# Side-chain recognition between a nanobody and a SiaC family protein

The target is a SiaC family regulatory phosphoprotein domain-containing protein from Bacteroidota.

Target sequence: MEDLFYEATHSTPGIALNSSTGTIELYGRSIPENAMNVYKPVLNWLDKYSVQPKETTTLNFKIEFFNTSSSKFILQILKKLEELHRQNFEVKVNWFYNDEDILDLAEDYKELVKIPFAFHEAVLK

Starting nanobody, numbered sequentially along the chain: QVQLVESGGGLVQVGGSLRLSCVVSGSVSDILAMGWYRQAPGKRREMVADIRLSGRANYAGSVKGRFTISRDNAKKTSYLQMNNVKPEDTGVYYCRLLGDGDYWGQGTQVTVSS

Backbone model:
Amino acid sequence: MEDLFYEATHSTPGIALNSSTGTIELYGRSIPENAMNVYKPVLNWLDKYSVQPKETTTLNFKIEFFNTSSSKFILQILKKLEELHRQNFEVKVNWFYNDEDILDLAEDYKELVKIPFAFHEAVLK
Amino acid sequence: QVQLVESGGGLVQVGGSLRLSCVVSGSVSDILAMGWYRQAPGKRREMVADIRLSGRANYAGSVKGRFTISRDNAKKTSYLQMNNVKPEDTGVYYCRLLGDGDYWGQGTQVTVSS
């Protein structure tokens, strides 16, 4: 199974999907005109990864800003992780934030999915 | 299938009040936010207000202090209370639901007359 890497741009997030470590990292800014084009590869990767997942799957969420169209795909990613958790695989979400508004958004997502979240205050670039 | 049905639109006099309702029907289990948008003739659809799961609300500057958004999660309903309406508030008002999908209603007409 291939790893997937996209460099961050001004309007699209950096994406690092590592199947050998079970690590998913999203960073930068997510304000794409077509969020489907950005996130569909991540969702497809997760579907393939979930056939034979690692014992532990970790999401490192480092996006400093995201628009409304990105919000639904972020929830879809979290729902796929919740399914792994429901199947008794360990799942961790590390959510990095730089202000209280971002933390409040993260708390909304935590309320909707039954998987472990850890919140980390950090300087995001 | 998820459907959003707006109601409460109509004719209102300048300075008057109107309450819009949006009822969500169908199988939706996860709602991040509900919102109201409006579109005047010849203009782009613009955000009016949204309300998150926590109850925190955001408003467009043009309606802040006059409009109030609320939600009843048990009834899967959002409300937009429009007070002290102005001619600029005329347009079609659309309900929006954001969750693991992005859903819109058909819209309800609000017309502010002098």

All structures and binding changes here are computed predictions, not measurements.

Round 1. Asp30Ile in CDR1 is paired with Asp100Leu in CDR3. Asp30 forms a salt bridge with the target's Lys79 and rests against its Leu112, while Asp100 lies against target Leu75 and makes a backbone hydrogen bond with Gln76. The variant is predicted to bind less strongly than the running best, here the starting design. It cannot be placed reliably on the target. Losing the charge partner of Lys79 may contribute, but the two mutations cannot be separated.

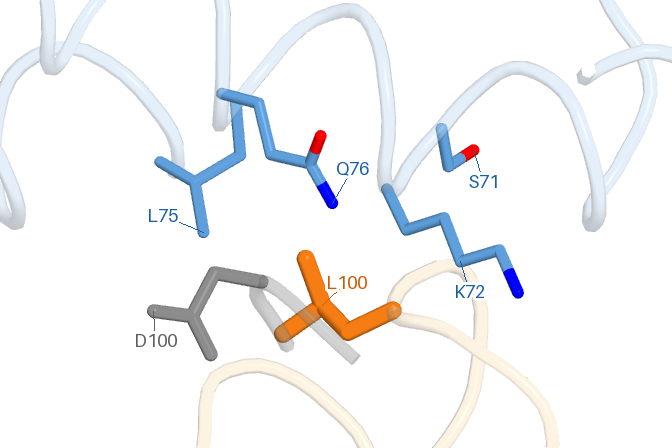
Asp100Leu, laid onto the earlier pose near target Leu75 and Gln76, with the old side chain gray, the new one orange and target residues blue. These views use one predicted model apiece and draw its polar contacts as dashes; the text goes by what most predictions agree on, which may be fewer bonds.

Round 2. Arg56Lys in CDR2 comes with Gly99Asp in CDR3. Arg56 forms salt bridges with the target's Asp101 and Asp104, and Gly99 grazes its Lys72 and Leu75. Relative to the running best, the pair makes the predicted interaction weaker. No dependable binding geometry emerges. Lysine preserves the charge at 56, so an added carboxylate near hydrophobic Leu75 is a possible cause, though an unproven one.

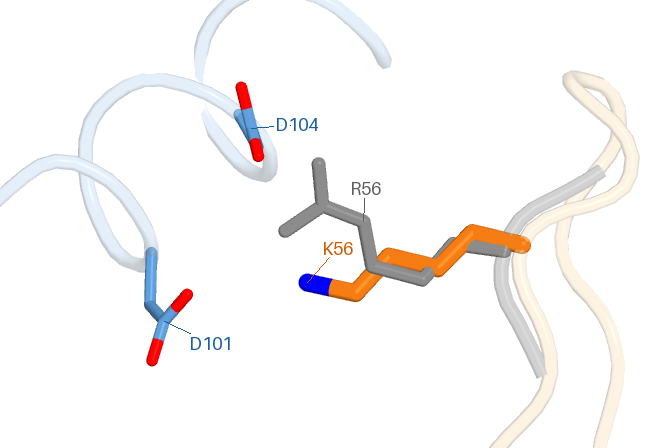
Arg56Lys, laid onto the earlier pose beside target Asp101 and Asp104.

Round 3. Ile31Leu in CDR1 and Arg96Gln in CDR3 alter residues that only brush the target, at Leu112 and Thr68 respectively. Versus the running best, this variant is predicted to bind worse. Its placement is uncertain, and such slight original contacts do not explain the loss.

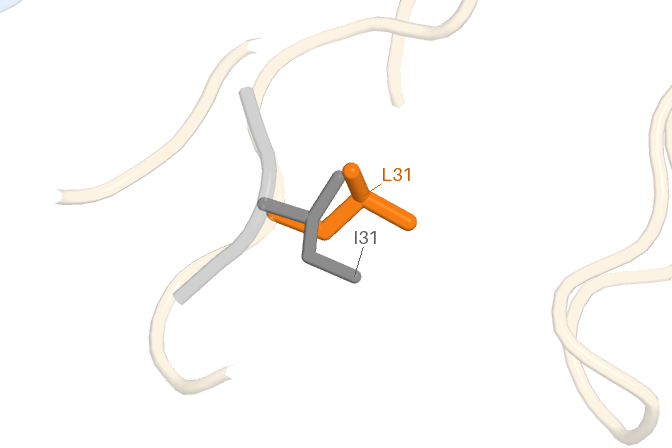
Ile31Leu, with no target residue close enough to be drawn.

Round 4. Ser54Arg replaces a small CDR2 residue that just reaches the target's Asp108. The mutation greatly improves predicted affinity and is carried forward. Arg54 forms salt bridges with target Asp104, Glu107 and Asp108, lies against the latter two, and hydrogen bonds to the backbone of Asp104. These acids cluster on one side of a helix, and a long side chain ending in a broad, positive guanidinium group probably succeeds by engaging them together.

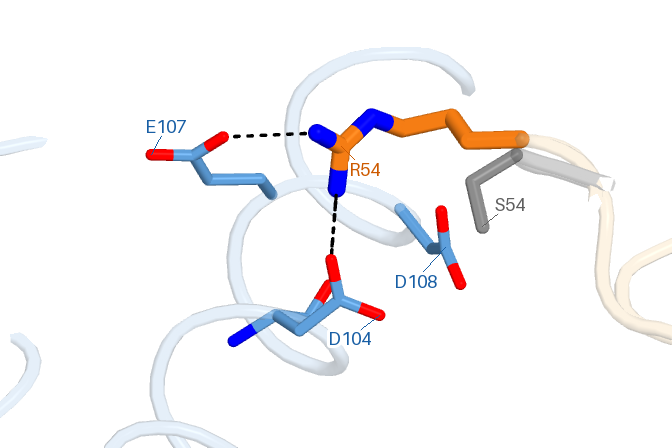
Ser54Arg beside target Asp104, Glu107 and Asp108.

Round 5. Arg96Ile changes the CDR3 arginine that skims the target's Thr68. Carrying it, the nanobody is predicted to be a weaker binder than the running best. Ile96 makes no persistent contact, and a new salt bridge between binder Asp102 and target Lys72 does not compensate. Arg96 may help shape its loop, since the contacts alone do not account for the result.

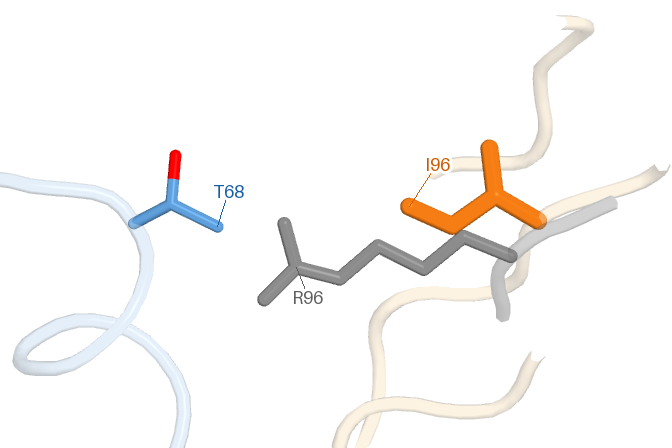
Arg96Ile near target Thr68.

Round 6. Leu98Asn and Gly99Arg change neighbors in CDR3. Leu98 sits against the target's Thr68, and Gly99 lightly contacts its Lys72 and Leu75. The variant is predicted to bind far less strongly than the running best. The model finds no convincing arrangement for the complex. Either removing a hydrophobic contact or introducing a bulky cation near Lys72 could be responsible.

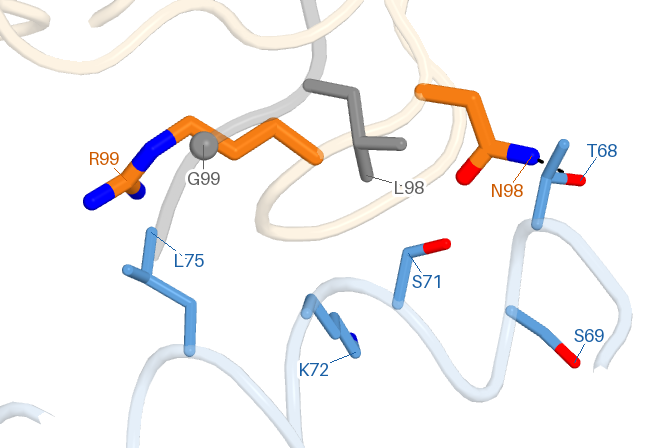
Leu98Asn and Gly99Arg near target Thr68, Lys72 and Leu75.

Round 7. Arg52Asp in CDR2 accompanies Gly99Leu. Arg52 bridges the target's Asp104 and Asp108 and leans on its Leu105, whereas Gly99 has only glancing contact with Lys72 and Leu75. Relative to the running best, the predicted interaction becomes much weaker. The binding geometry is unresolved. An aspartate facing two target acids should be repelled, although leucine at 99 may also crowd the interface.

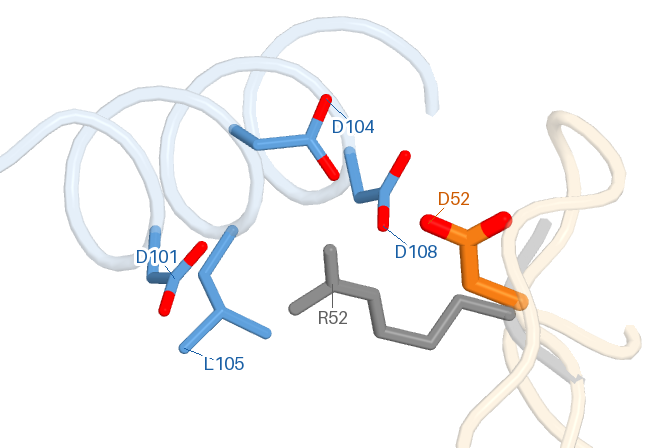
Arg52Asp, laid onto the earlier pose near target Asp104, Leu105 and Asp108.

Round 8. Arg56Lys is combined with Asp100Tyr. Arg56 pairs with the target's Asp101 and Asp104, and Asp100 makes a backbone hydrogen bond with its Gln76. Versus the running best, the variant is predicted to bind better, and both mutations are kept. Tyr100 retains the hydrogen bond and lays its ring against Gln76 and Lys79. Lys56 pairs only with Asp101, and binder Asp30 loses contact with target Leu112. The added aromatic surface is a plausible source of the gain, but it is not tested alone.

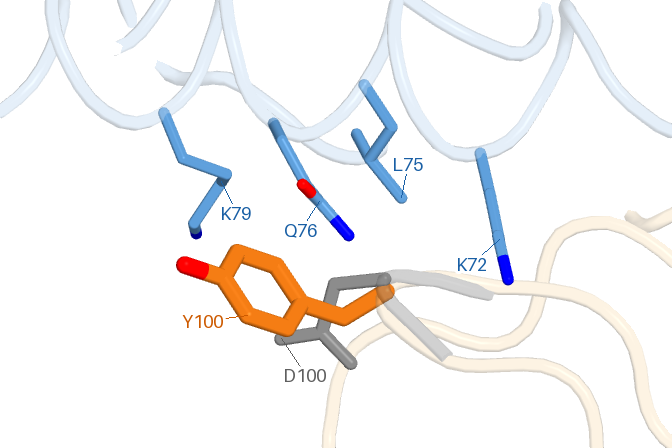
Asp100Tyr near target Leu75, Gln76 and Lys79.

Round 9. Ser29Lys in CDR1 comes with Leu53Ile in CDR2. Ser29 has no regular partner on the target, while Leu53 nestles against its Asp108, Glu111 and Leu112. The pair improves predicted affinity and joins the running best. Lys29 also stays clear of the target, and Ile53 keeps the same partners, so the contacts leave the gain unexplained. A subtly better fit or longer-range attraction to the target's acids could contribute.

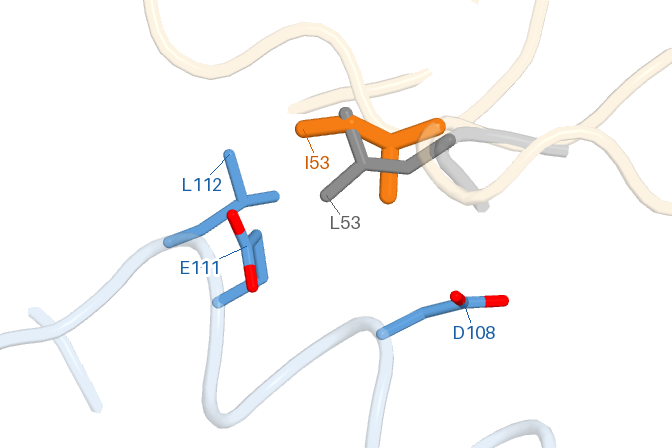
Leu53Ile beside target Asp108, Glu111 and Leu112.

Round 10. Lys56Arg is paired with Gly101Asp in CDR3. Lys56 forms a salt bridge with the target's Asp101, and the binder's Gly101 grazes target Lys72. Carrying both, the nanobody is predicted to bind about as well as the running best, which stays unchanged. Arg56 regains the bridge to target Asp104, the new aspartate finds no lasting partner, and binder Leu32 loses contact with target Asp108. Either cation appears acceptable at 56, unless opposing effects cancel.

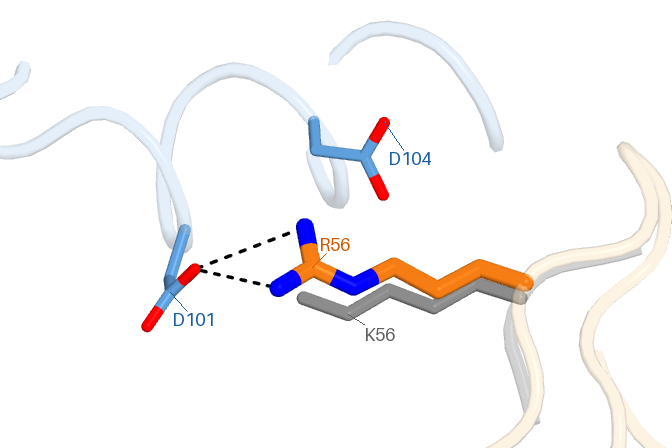
Lys56Arg beside target Asp101 and Asp104.

Round 11. Leu32Val shortens a CDR1 side chain that rests against the target's Asp108, Tyr109 and Leu112. The variant is predicted to bind far less strongly than the running best. Val32 retains only Tyr109. Valine is still hydrophobic, so the likely problem is shape: shorter and branched next to the backbone, it cannot span the surface that leucine covers.

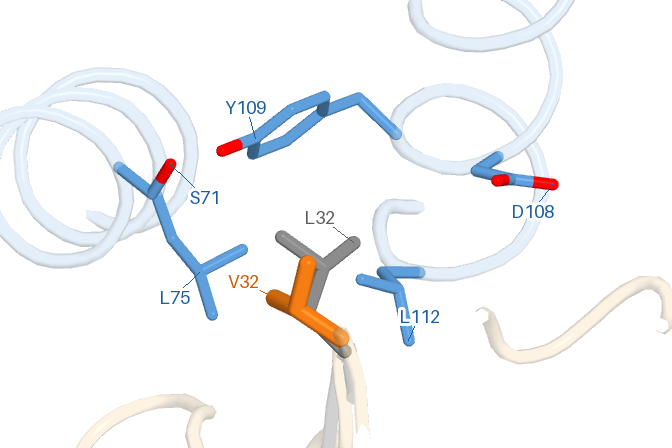
Leu32Val near target Asp108, Tyr109 and Leu112.

Round 12. Arg52Ser and Lys56Ala remove two positive charges from CDR2. Arg52 pairs with the target's Asp104 and Asp108 and contacts its Leu105, while Lys56 pairs with its Asp101. Relative to the running best, the mutations make the predicted interaction much weaker. The variant has no well-defined position on the target. Neither replacement can form a salt bridge, which suggests that these charge pairs matter, though their separate shares are unknown.

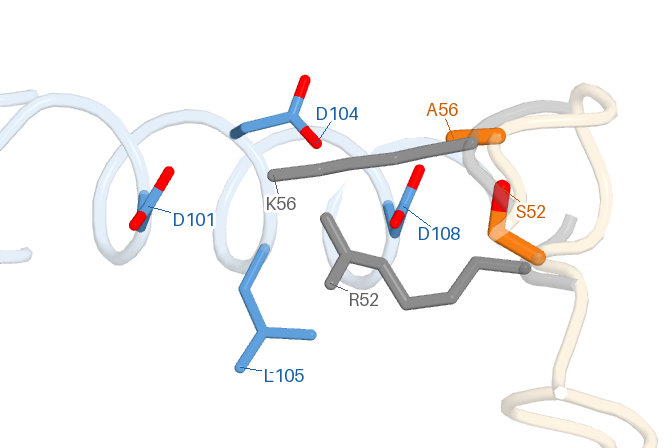
Arg52Ser and Lys56Ala, laid onto the earlier pose near target Asp101, Asp104 and Asp108.

Round 13. Arg54Ser and Tyr100Asp restore two starting residues. Arg54 now bridges the target's Asp104 and Asp108, hydrogen bonds to the Asp104 backbone and lies along Glu107 and Asp108. Tyr100 covers target Gln76 and Lys79 and makes a backbone hydrogen bond with Gln76. Versus the running best, the variant is predicted to bind much worse. Ser54 only brushes Asp108, and Asp100 only brushes Leu75 and Gln76. Binder Lys56 picks up target Asp104, while binder Leu32 loses Asp108. The loss agrees with the value of Arg54 in round 4, but does not isolate that of Tyr100.

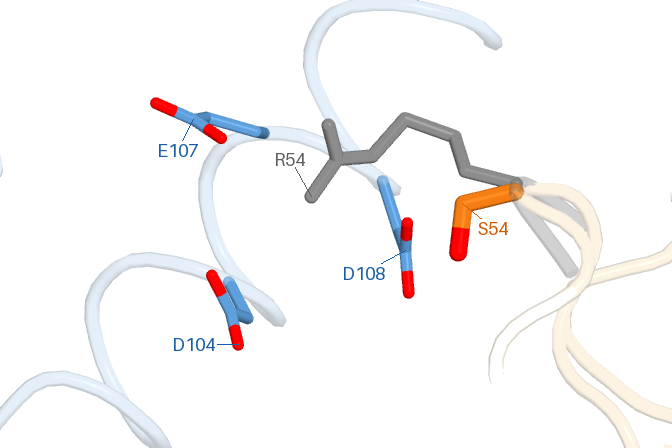
Arg54Ser beside target Asp104, Glu107 and Asp108.

Round 14. Leu98Asp replaces the CDR3 leucine that sits against the target's Thr68. The mutation sharply weakens predicted affinity. Asp98 makes only faint contact with target Thr68, Ser71 and Lys72, and forms no salt bridge with the lysine. A carboxylate probably gives up hydrophobic packing and some hydration for little return, a reading consistent with the asparagine variant of round 6.

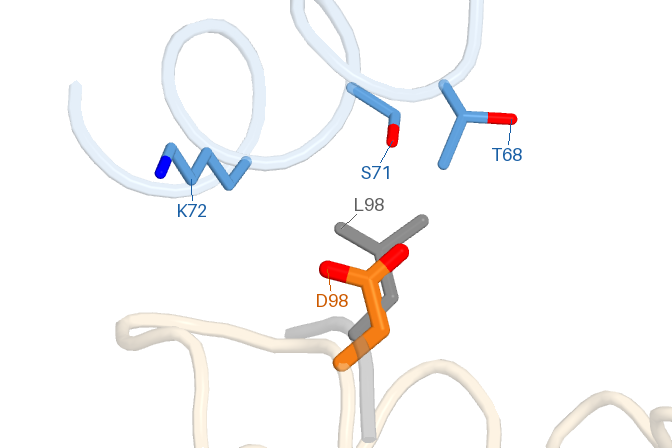
Leu98Asp near target Thr68, Ser71 and Lys72.

Round 15. Leu32Ile is combined with Asp102Gln in CDR3. Leu32 contacts the target's Asp108, Tyr109 and Leu112, and Asp102 just reaches its Lys72. Carrying both, the nanobody is predicted to be a far weaker binder than the running best. Ile32 keeps Tyr109 but trades Asp108 and Leu112 for Ser71 and Leu75, while Gln102 remains marginally in contact with Lys72. Isoleucine branches early, as valine does, and may fit poorly for that reason, but the lost charge at 102 could also matter.

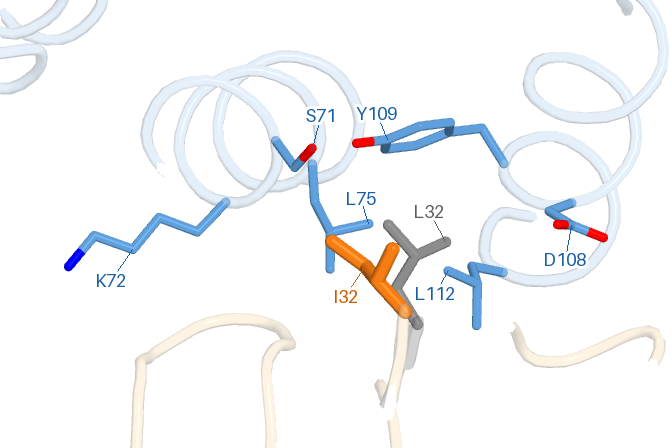
Leu32Ile among target Ser71, Leu75, Asp108, Tyr109 and Leu112.

Round 16. Ile53Tyr and Arg54His put rings at adjacent CDR2 positions. Ile53 rests against the target's Asp108, Glu111 and Leu112, and Arg54 engages its Asp104, Glu107 and Asp108. The variant is predicted to bind far less strongly than the running best. Its orientation on the target cannot be established. Histidine is shorter than arginine and mostly uncharged at neutral pH, and tyrosine may be too bulky, so either could contribute.

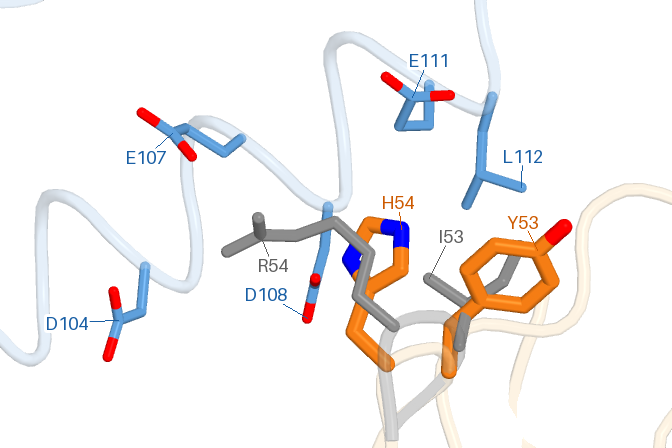
Ile53Tyr and Arg54His near target Asp104, Glu107, Asp108, Glu111 and Leu112.

Round 17. Asp102Asn removes the charge, while preserving the size, of a CDR3 residue that skims the target's Lys72. Relative to the running best, it makes the predicted interaction much weaker. Asn102 skims Lys72 in the same way, so direct contacts do not explain the loss. The carboxylate may attract the lysine from a distance or stabilize the loop, either of which would also fit the glutamine variant of round 15.

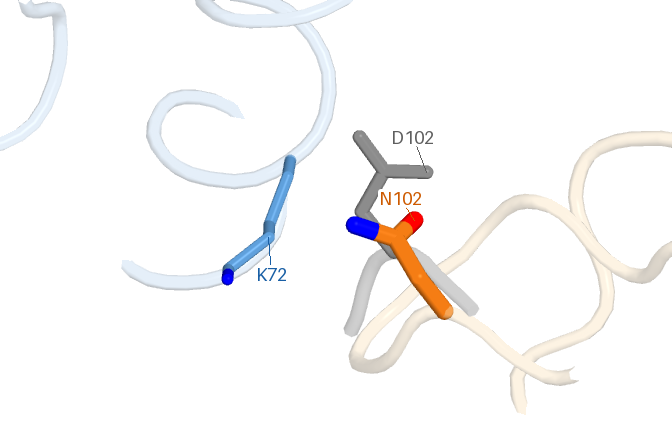
Asp102Asn near target Lys72.

Round 18. Asp30Glu accompanies Arg54Glu. Asp30 lies against the target's Lys79 in a salt bridge, and Arg54 pairs with its Asp104 and Asp108 alongside Glu107. Versus the running best, the variant is predicted to bind much worse. No trustworthy model of the complex results. Repulsion between Glu54 and the target's acids is a likely cause, although the longer side chain at 30 is not assessed separately.

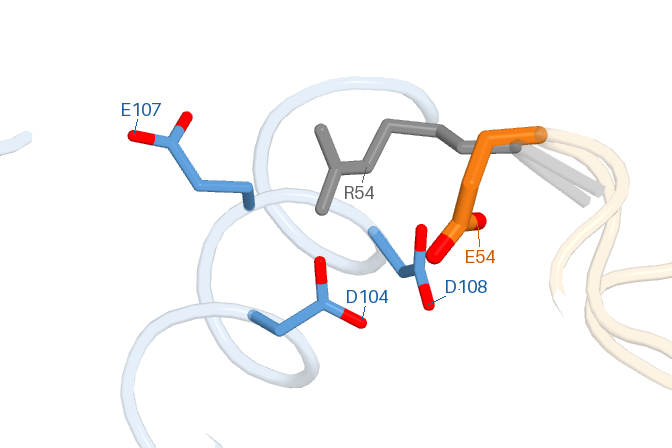
Arg54Glu, laid onto the earlier pose beside target Asp104, Glu107 and Asp108.

The best design overall is that of round 9, carrying Ser29Lys, Leu53Ile, Ser54Arg, Arg56Lys and Asp100Tyr. It is predicted to bind far better than the starting nanobody, with moderate confidence in the modelled interface.

Final sequence: QVQLVESGGGLVQVGGSLRLSCVVSGSVKDILAMGWYRQAPGKRREMVADIRIRGKANYAGSVKGRFTISRDNAKKTSYLQMNNVKPEDTGVYYCRLLGYGDYWGQGTQVTVSS

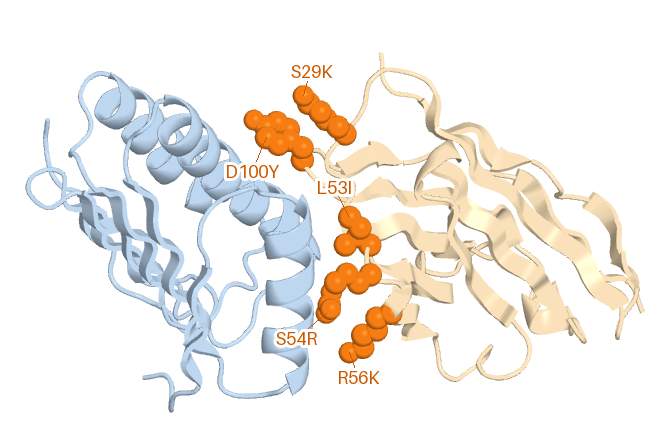
The whole final complex, with the target pale blue, the binder pale orange and side chains that differ from the start shown as orange spheres.

The predictions favor a binder that presents long, positive side chains to the target's acidic stretch of Asp101, Asp104, Glu107 and Asp108. Arginine at binder position 54 has the clearest support, accompanied by Arg52 and either lysine or arginine at 56. Beside these charges, they favor well-fitted aliphatic groups: leucine at 32 against target Tyr109 and Leu112, and isoleucine or leucine at 53 against Glu111 and Leu112.

Along the target's other contacted helix, the favored design places Leu98 against Thr68, Tyr100 against Gln76 and Lys79, and Asp30 opposite Lys79. The evidence for Tyr100 and Asp30 comes only from paired mutations. Binder Arg96 and Asp102 appear worth retaining despite their slight contacts.

The predictions argue against acidic or small neutral residues facing the acidic stretch, early-branching side chains at 32, polar replacements at 98, and loss of the charge at 102. Every variant that replaces Gly99 also fares worse, though always alongside another mutation, so glycine remains the cautious choice there.